The starting design is an antibody Fv, modelled against an antibiotic biosynthesis monooxygenase from a Caldilineaceae bacterium. It sits across a helical stretch of the target and the loop that follows it.

Target sequence, which may be one domain of the protein: MAYFATFQGTAAEEHIDTVHEAVRILEQESQGQPGLIRYEFYQSAENPAIFLLFTIWESAADLRAHVASDAHERHVASLPQGAWAIPPVKTDWLRLD

Starting design: VH: QVQLQESGPGLVKPSETLSLTCTVSGGSGSSLFWSWIRQPPGKGLEWIGYITYVGNPDYNPSLKSRVTISVDTSKKQFSLKLSSVTAADTAVYYCARPKAIYYFLASAIWGQGTMVTVSS VL: QSALTQPASVSGSPGQSITISCTGTSSDIYIFEDVSWYQQHPGKAPKFMIYDFDFRPSGVSNRFSGSKSGNTASLTISGLQAEDEADYYCSSLASPYVLAFGGGTKLTVL

Predicted structure:
């Protein structure tokens, strides 16, 4: 059963461009992760500090492996302290029948 | 496999700067985070801070004004400087290699610790 | 530190199961995205026992298990043995980008 999760974070105002570039790279480096079906970042048209990641995985375990992956760890390590004013928060979704 | 060794003076005078080095050996992969933790005698563990492989530090707010962590990736070393020490800074100091899972750091590998006493 | 609360001590008899709790004191949802557990015998460095609430690193006995419910993570030790007598610490975020350890729990095996 496919696993649907979104992540929404708010960049610190002085770091919007830094976060934008970092999440663009993370999206590129995440392609090919085991069990990945969809992995796309969006920036809010109303507030440029808000970023949304939309993901679909073959299983929840695949997402769990991804957030512990080298690609994800490099992403976290590349960001300056305080880059996120609100770090990304995960929401799980059920597909409507 | 990855091994960590703390080194530095075991005795530091009050008001001076405590300076420690952690030397990393072994292992086949690059570590992305390096951290320092301390433990006063008979007390619990206190996170001091970390530094990333690109040189981005983050510090415990209670120590931030006195702490500098730095890294020399070419020597596989990272260091701790804690300024203006008092007797309250007497502790065993550990270096550690954390693993990031999402935005959390788990201290996967620890050095054996080095005792630092702050005394006249 | 104050962000994570552990009982000061717990005790059990050989062969029993015991549980050590670690409770977040903030309602911030990202604080309990991951909890790790450490065992420390007197005079030794802490040993990494559990990460991501319930994962055991290689070489850790399956008598050690972790779980979570709400703002509380738990370390359970089954088949309690004399060598399990030690201090146990949890660790998680205290606030965004700030790590904390719980105050520690002394486990006594009677």
């Amino acid at each position: 059963m496919a696993y649907f999760a979104t992540f929404q974070g708010t960049a610190a105002e002085e770091h919007i461009d830094t976060v934008h570039e970092a999440v663009r790279i993370l999206e590129q480096e995440s392609q090919g992760q085991p069990g990945l079906i969809r992995y796309e970042f969006y920036q809010s048209a109303e507030n440029p500090a808000i970023f949304l990641l939309f993901t679909i995985w073959e299983s929840a375990a695949d997402l769990r492996a991804h957030v512990a992956s080298d690609a994800h760890e490099r992403h976290v390590a590349s960001l300056p302290q305080g880059a996120w004013a609100i770090p990304p928060v995960k929401t799980d979704w059920l597909r409507l029948d | 496999q990855v091994q960590l060794q703390e080194s530095g003076p075991g005795l530091v005078k009050p008001s001076e700067t405590l300076s420690l080095t952690c030397t990393v050996s072994g292992g086949s992969g690059s570590s992305l985070f390096w951290s320092w933790i301390r433990q006063p005698p008979g007390k619990g563990l206190e996170w001091i801070g970390y530094i990333t492989y690109v040189g981005n530090p983050d510090y415990n707010p209670s120590l931030k004004s006195r702490v500098t962590i730095s890294v020399d990736t070419s020597k596989k070393q990272f260091s701790l400087k804690l300024s203006s020490v008092t007797a309250a800074d007497t502790a065993v100091y550990y270096c550690a290699r954390p693993k990031a899972i999402y935005y959390f750091l788990a201290s996967a590998i620890w050095g054996q610790g080095t005792m630092v006493t702050v005394s006249s | 530190q104050s962000a994570l609360t552990q009982p000061a001590s717990v005790s059990g008899s050989p062969g029993q199961s015991i549980t050590i709790s670690c409770t977040g004191t903030s309602s911030d949802i990202y604080i309990f995205e991951d909890v790790s557990w450490y065992q420390q015998h007197p005079g030794k460095a802490p040993k990494f026992m559990i990460y991501d609430f319930d994962f055991r690193p290689s070489g850790v006995s399956n008598r050690f298990s972790g779980s979570k419910s709400g703002n509380t993570a738990s370390l359970t030790i089954s088949g309690l043995q004399a060598e399990d007598e030690a201090d146990y610490y949890c660790s998680s975020l205290a606030s965004p980008y700030v790590l904390a350890f719980g105050g520690g729990t002394k486990l006594t095996v009677l």

Residues are numbered sequentially along each chain, with no antibody numbering scheme, and binder residues are marked heavy or light. All structures and outcomes here are computed predictions, and none has been checked by experiment.

Heavy L32, F33, T52 and Y53 cover the target helix around E73 and A77, while heavy N56 and D58 hydrogen bond to the target loop just beyond, at L79 and Q81. In CDR-H3, heavy K99 forms salt bridges with target D70 and E73, heavy Y102 rests against target F7, V67 and P88, and heavy Y103 lies among target V76, W84 and P88. Light D52, D54 and F55 gather around target R64, and light P96 and Y97 meet the target loop near W84 and P87.

This design is the first reference. Each mutant is made from the current reference and compared with it, and replaces it only if it is a better predicted binder.

## Heavy L32M and heavy N56T

The mutant with heavy L32M and heavy N56T is a poorer predicted binder. In the reference, heavy L32 in CDR-H1 lies against target E73 and R74, and heavy N56 in CDR-H2 hydrogen bonds to the backbone of target L79. Methionine is more flexible than leucine, and threonine may be too short to keep that bond. The mutant cannot be placed reliably on the target, however, so its contacts are unknown. Neither mutation is kept.

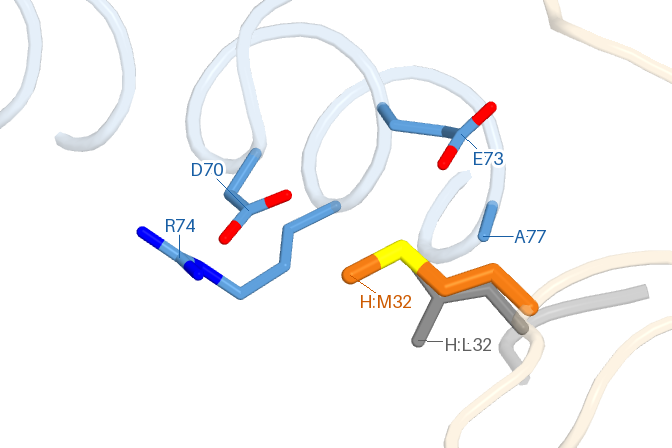
Heavy L32M beside target D70, E73, R74 and A77, with the old side chain in gray, the new one in orange and target residues in blue. Throughout, dashed lines are the polar contacts of just the one model drawn; the discussion ignores those that don't recur across predictions.

## Heavy T52H and heavy N56W

Heavy T52H with heavy N56W gives a far poorer predicted binder, and the reference stands. Heavy T52 normally touches target A77 and hydrogen bonds to its backbone, close to where heavy N56 meets target L79. No trustworthy complex emerges for the mutant. Since both mutations put rings in place of compact polar side chains, crowding between CDR-H2 and the end of the helix is a plausible cause.

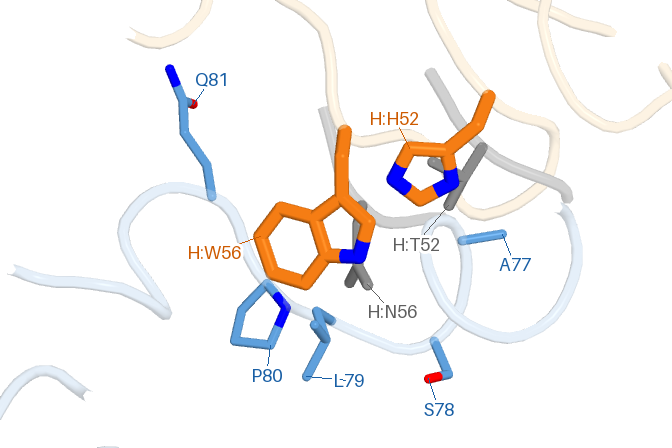
Heavy N56W and heavy T52H with target A77, S78, L79, P80 and Q81.

## Heavy Y103D and light D52G

Combining heavy Y103D and light D52G makes a much poorer predicted binder, which is set aside. The ring of heavy Y103 fits against target V76, W84 and P88, with a hydrogen bond to W84. Aspartate would offer this largely nonpolar patch a charge and little surface. In CDR-L2, glycine cannot make the salt bridge that light D52 has with target R64. Either loss could matter, and the mutant's position is too uncertain to show what replaces them.

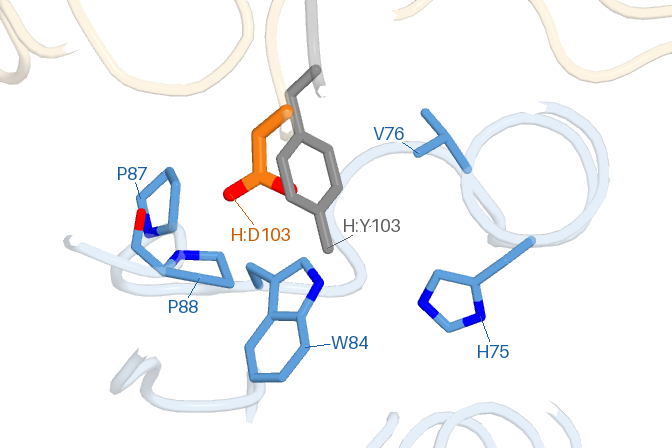
Heavy Y103D with target H75, V76, W84, P87 and P88.

## Heavy N56R and light F55D

With heavy N56R and light F55D, the design is a far poorer predicted binder, so both are dropped. A long, charged arginine replaces the amide that bonds to the backbone of target L79, and CDR-L2 loses the ring lying against target R64. An aspartate there might be expected to pair with the target's arginine, but there is no dependable model of the complex to support that idea.

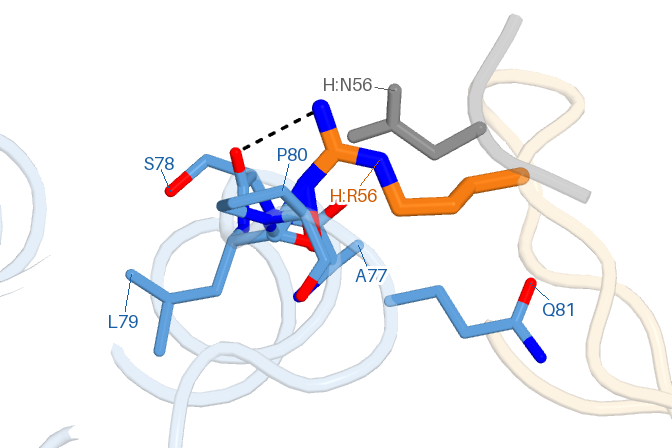
Heavy N56R beside target A77 through Q81.

## Heavy F33G and light D54L

Heavy F33G plus light D54L yields a much poorer predicted binder and leaves the reference unchanged. Heavy F33 spans target E73, V76 and A77 on one face of the helix, and light D54 forms a salt bridge with target R64. The mutant's binding mode is unresolved. Glycine presumably leaves the helix face uncovered, while leucine has no charge to offer the arginine.

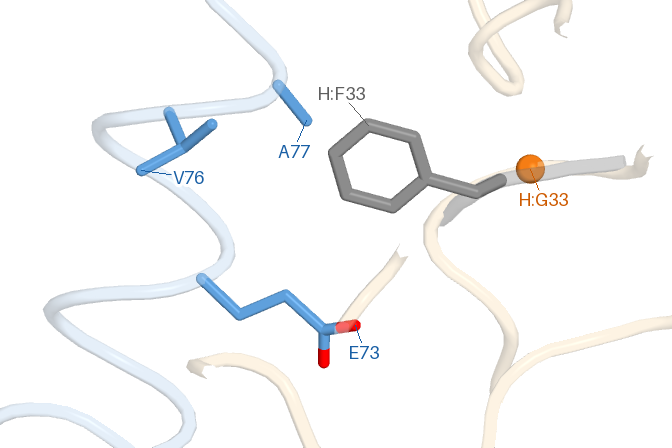
Heavy F33G, laid onto the earlier design's pose, with target E73, V76 and A77.

## Heavy F33L and heavy P98R

The pair heavy F33L and heavy P98R makes a far poorer predicted binder and is not carried forward. Leucine stays hydrophobic but lacks the flat ring that covers target E73, V76 and A77. Heavy P98 only grazes target E73, yet proline restricts the backbone, so replacing it may reshape CDR-H3. Without a reliable placement of the mutant, both explanations remain conjecture.

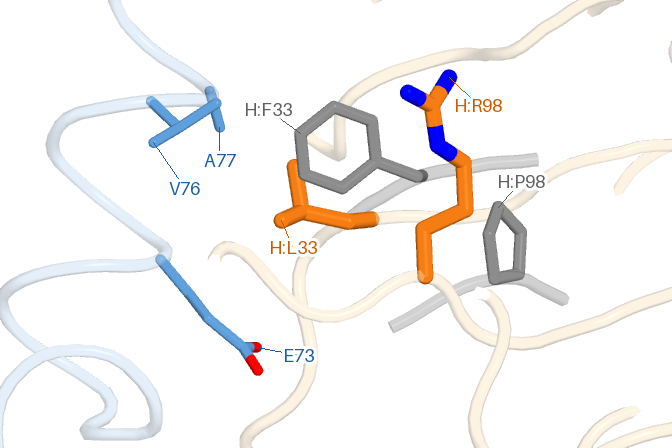
Heavy F33L and heavy P98R with target E73, V76 and A77.

## Heavy N56F and light F55W

The mutant with heavy N56F and light F55W is a better predicted binder and becomes the reference. Heavy F56 gives up the hydrogen bond to the backbone of target L79 and instead lies along target S78, L79 and P80. Aromatic rings often sit well against proline and flat peptide groups, which may be why this turn suits phenylalanine.

Light W55 makes only glancing contact with target R64, less than the ring it replaces. Elsewhere, light D52 loses its backbone hydrogen bond to target R64, and heavy Y102 gains contact with target H72. The new packing at heavy 56 looks the likelier source of the gain, although the mutations are not tested apart.

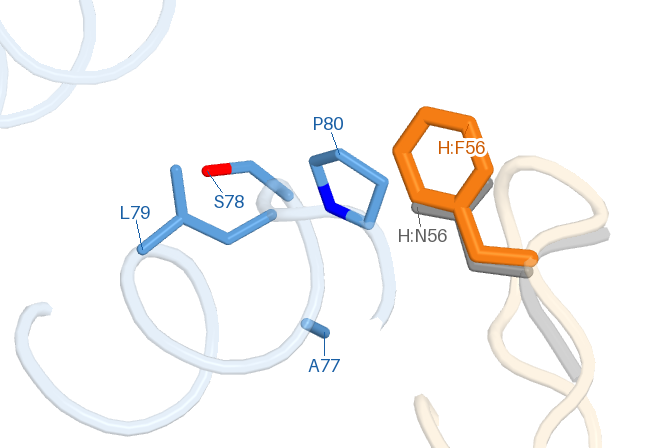
Heavy N56F with target A77, S78, L79 and P80.

## Heavy F33P and heavy D58G

Heavy F33P with heavy D58G produces a much poorer predicted binder, and neither is retained. Proline removes the aromatic cover over target E73, V76 and A77 and may distort CDR-H1. Glycine removes the side chain with which heavy D58 touches and hydrogen bonds to target Q81. These likely costs are read from the reference, because the mutant has no convincing bound arrangement.

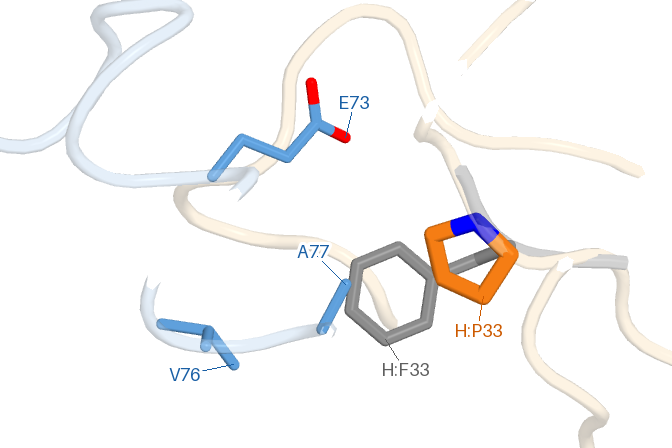
Heavy F33P, superimposed on the earlier design's pose, with target E73, V76 and A77.

## Heavy D58E and heavy Y102G

Combining heavy D58E and heavy Y102G makes a better predicted binder, which takes over as the reference. Heavy E58 keeps the hydrogen bond and packing with target Q81. Heavy G102 loses the tyrosine's contacts with target F7, V67 and H72 and its hydrogen bond to the backbone of target P88, retaining only the main-chain hydrogen bond with target V67.

The contacts alone do not explain the improvement. One possibility is that the main-chain bond is what matters at this position, and that CDR-H3 settles more easily with no side chain to accommodate.

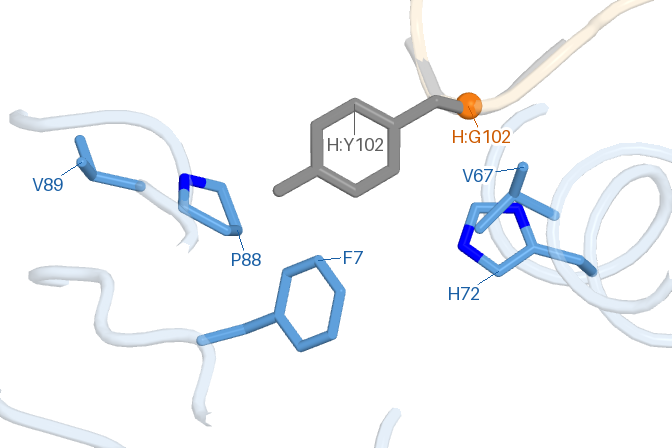
Heavy Y102G with target F7, V67, H72, P88 and V89.

## Heavy Y53D and light Y30F

With heavy Y53D and light Y30F, the design is a comparable predicted binder, so the reference stays. Heavy Y53 rests on target A77, which the aspartate hardly reaches. Light Y30 in CDR-L1 lies against target P87 and V89 in the reference, whereas phenylalanine just brushes P87. Heavy T52 also loses its hydrogen bond to the backbone of target A77, while heavy Y103 gains one to target H75. The gain may offset the losses, or these tyrosines may contribute little.

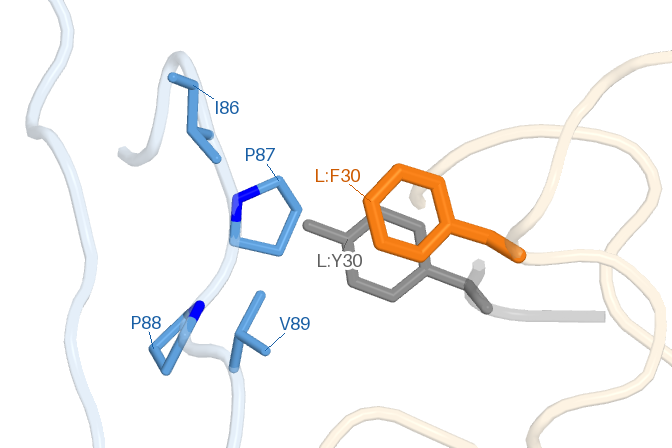
Light Y30F with target I86, P87, P88 and V89.

## Heavy F33I and heavy E58Y

Heavy F33I plus heavy E58Y leaves predicted binding about the same, and the pair is not adopted. Heavy I33 still touches target A77 but no longer E73 or V76. Heavy Y58 reaches further than the glutamate, lying against target P80 and Q81 and hydrogen bonding to the backbone from L79 to Q81.

Target E73 changes partners, losing heavy K99 and the backbone hydrogen bond from heavy A100 while gaining a salt bridge with heavy R97. Hydrogen bonds also form from heavy Y103 to target H75 and from light Y97 to the backbone of target W84. A closer hold on the loop may balance thinner packing on the helix.

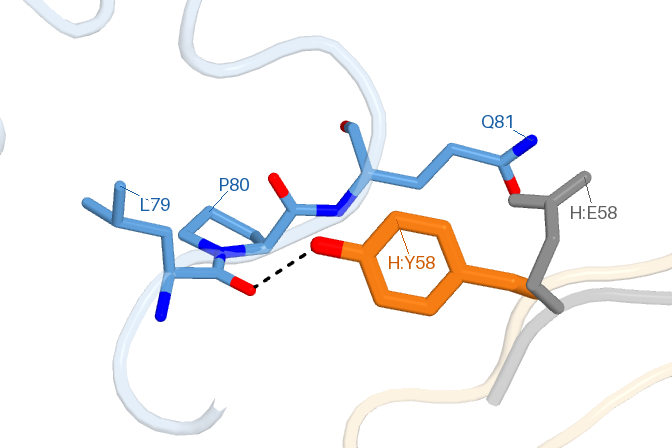
Heavy E58Y with target L79, P80 and Q81.

## Heavy T52V and heavy A100N

The pair heavy T52V and heavy A100N gives a far poorer predicted binder and is discarded. Valine has the shape of threonine but lacks the hydroxyl suited to bonding with the backbone of target A77. Heavy A100 sits against target E73 and hydrogen bonds to it through the main chain, so asparagine may be too large there. The mutant's placement is too doubtful to confirm either effect.

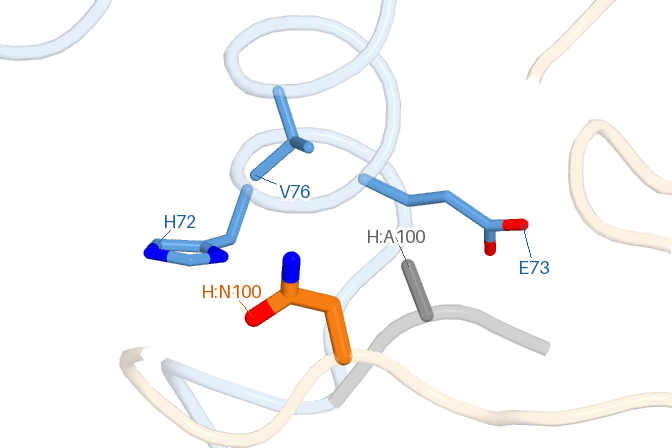
Heavy A100N with target H72, E73 and V76.

## Heavy F56Y and heavy G102L

Heavy F56Y with heavy G102L is a poorer predicted binder, and the reference holds. Heavy Y56 covers target S78, L79 and P80 as phenylalanine does, with no new hydrogen bond for its hydroxyl. Heavy L102 keeps the main-chain bond with target V67 and adds packing against target F7 and V67. Added contact therefore does not guarantee a gain. An unpaired hydroxyl or the loss of glycine's backbone freedom could be responsible, but the contacts do not settle it.

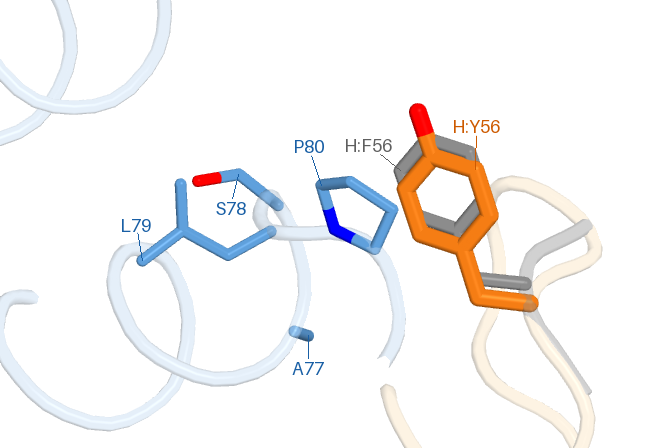
Heavy F56Y with target A77, S78, L79 and P80.

## Heavy E58N and light Y97F

Heavy E58N together with light Y97F gives a better predicted binder, and both enter the reference. Heavy N58 preserves the packing and hydrogen bond with target Q81, suggesting that this contact needs no negative charge. In the outgoing reference, light Y97 in CDR-L3 only skims target G82 and W84, whereas light F97 settles against target W84 and P87. Removing the hydroxyl may let the ring fit this nonpolar surface, though either mutation could contribute.

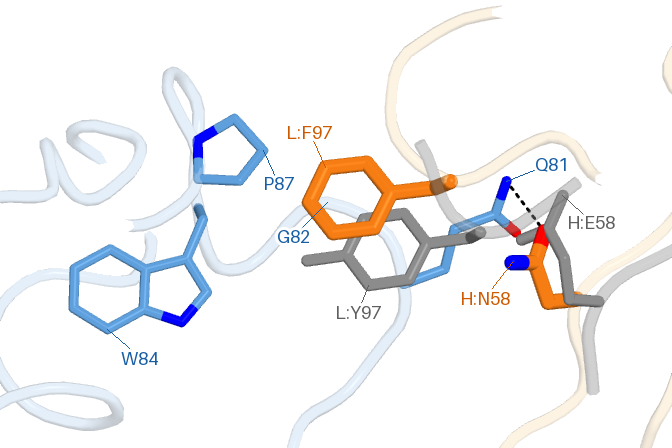
Heavy E58N and light Y97F with target Q81, G82, W84 and P87.

## Heavy F56Y and heavy G102L on the updated reference

Made alongside heavy N58 and light F97, the mutations heavy F56Y and heavy G102L again give a poorer predicted binder and are not kept. Heavy Y56 matches the phenylalanine's contacts with target S78, L79 and P80. Heavy L102 adds packing on target F7 and V67 while keeping the main-chain bond. The repeat suggests that the cost does not depend on the latest changes, but leaves open which mutation causes it.

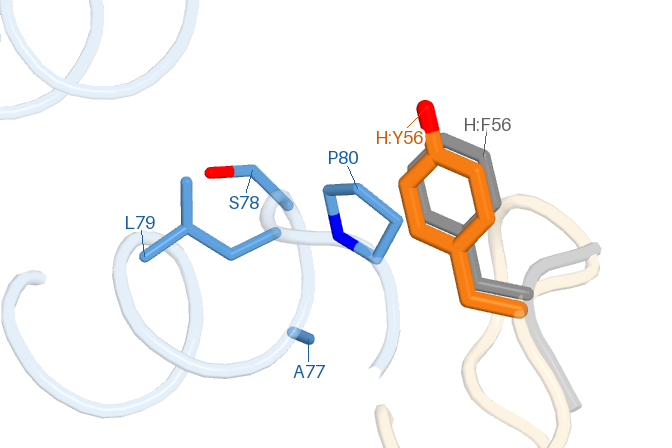
Heavy F56Y beside target A77 through P80.

## The best design and what the target favors

The best design carries heavy N56F, D58N and Y102G with light F55W and Y97F. It is a far better predicted binder than the start, and its interface is modelled with moderate confidence.

Final design: VH: QVQLQESGPGLVKPSETLSLTCTVSGGSGSSLFWSWIRQPPGKGLEWIGYITYVGFPNYNPSLKSRVTISVDTSKKQFSLKLSSVTAADTAVYYCARPKAIGYFLASAIWGQGTMVTVSS VL: QSALTQPASVSGSPGQSITISCTGTSSDIYIFEDVSWYQQHPGKAPKFMIYDFDWRPSGVSNRFSGSKSGNTASLTISGLQAEDEADYYCSSLASPFVLAFGGGTKLTVL

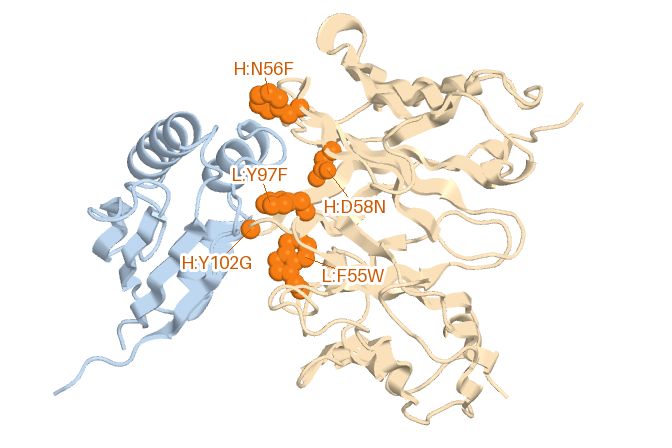
The whole final complex, with the target in pale blue, the binder in pale orange and side chains that differ from the start as orange spheres.

Because the mutations come in pairs, preferences at single positions are inferences. Along the target helix, the predictions favor keeping phenylalanine at heavy 33 over E73, V76 and A77, a small hydroxyl side chain at heavy 52, and heavy K99 and A100 beside target E73. At heavy 102, they favor glycine, which bonds to target V67 through the main chain alone.

Along the target loop, they favor aromatic rings: phenylalanine at heavy 56 against target S78 to P80, phenylalanine at light 97 against target W84 and P87, and tyrosine at heavy 103 among target V76, W84 and P88. Heavy 58 suits a hydrogen-bonding partner for target Q81, which can be neutral. An acid at light 54 maintains the salt bridge with target R64, while heavy 53 and light 30 appear more tolerant of change.

The predictions argue against stripping the helix face with glycine or proline at heavy 33, enlarging heavy 52 or 100, putting charge at heavy 56 or 103, and adding bulk at heavy 102 merely to gain contact.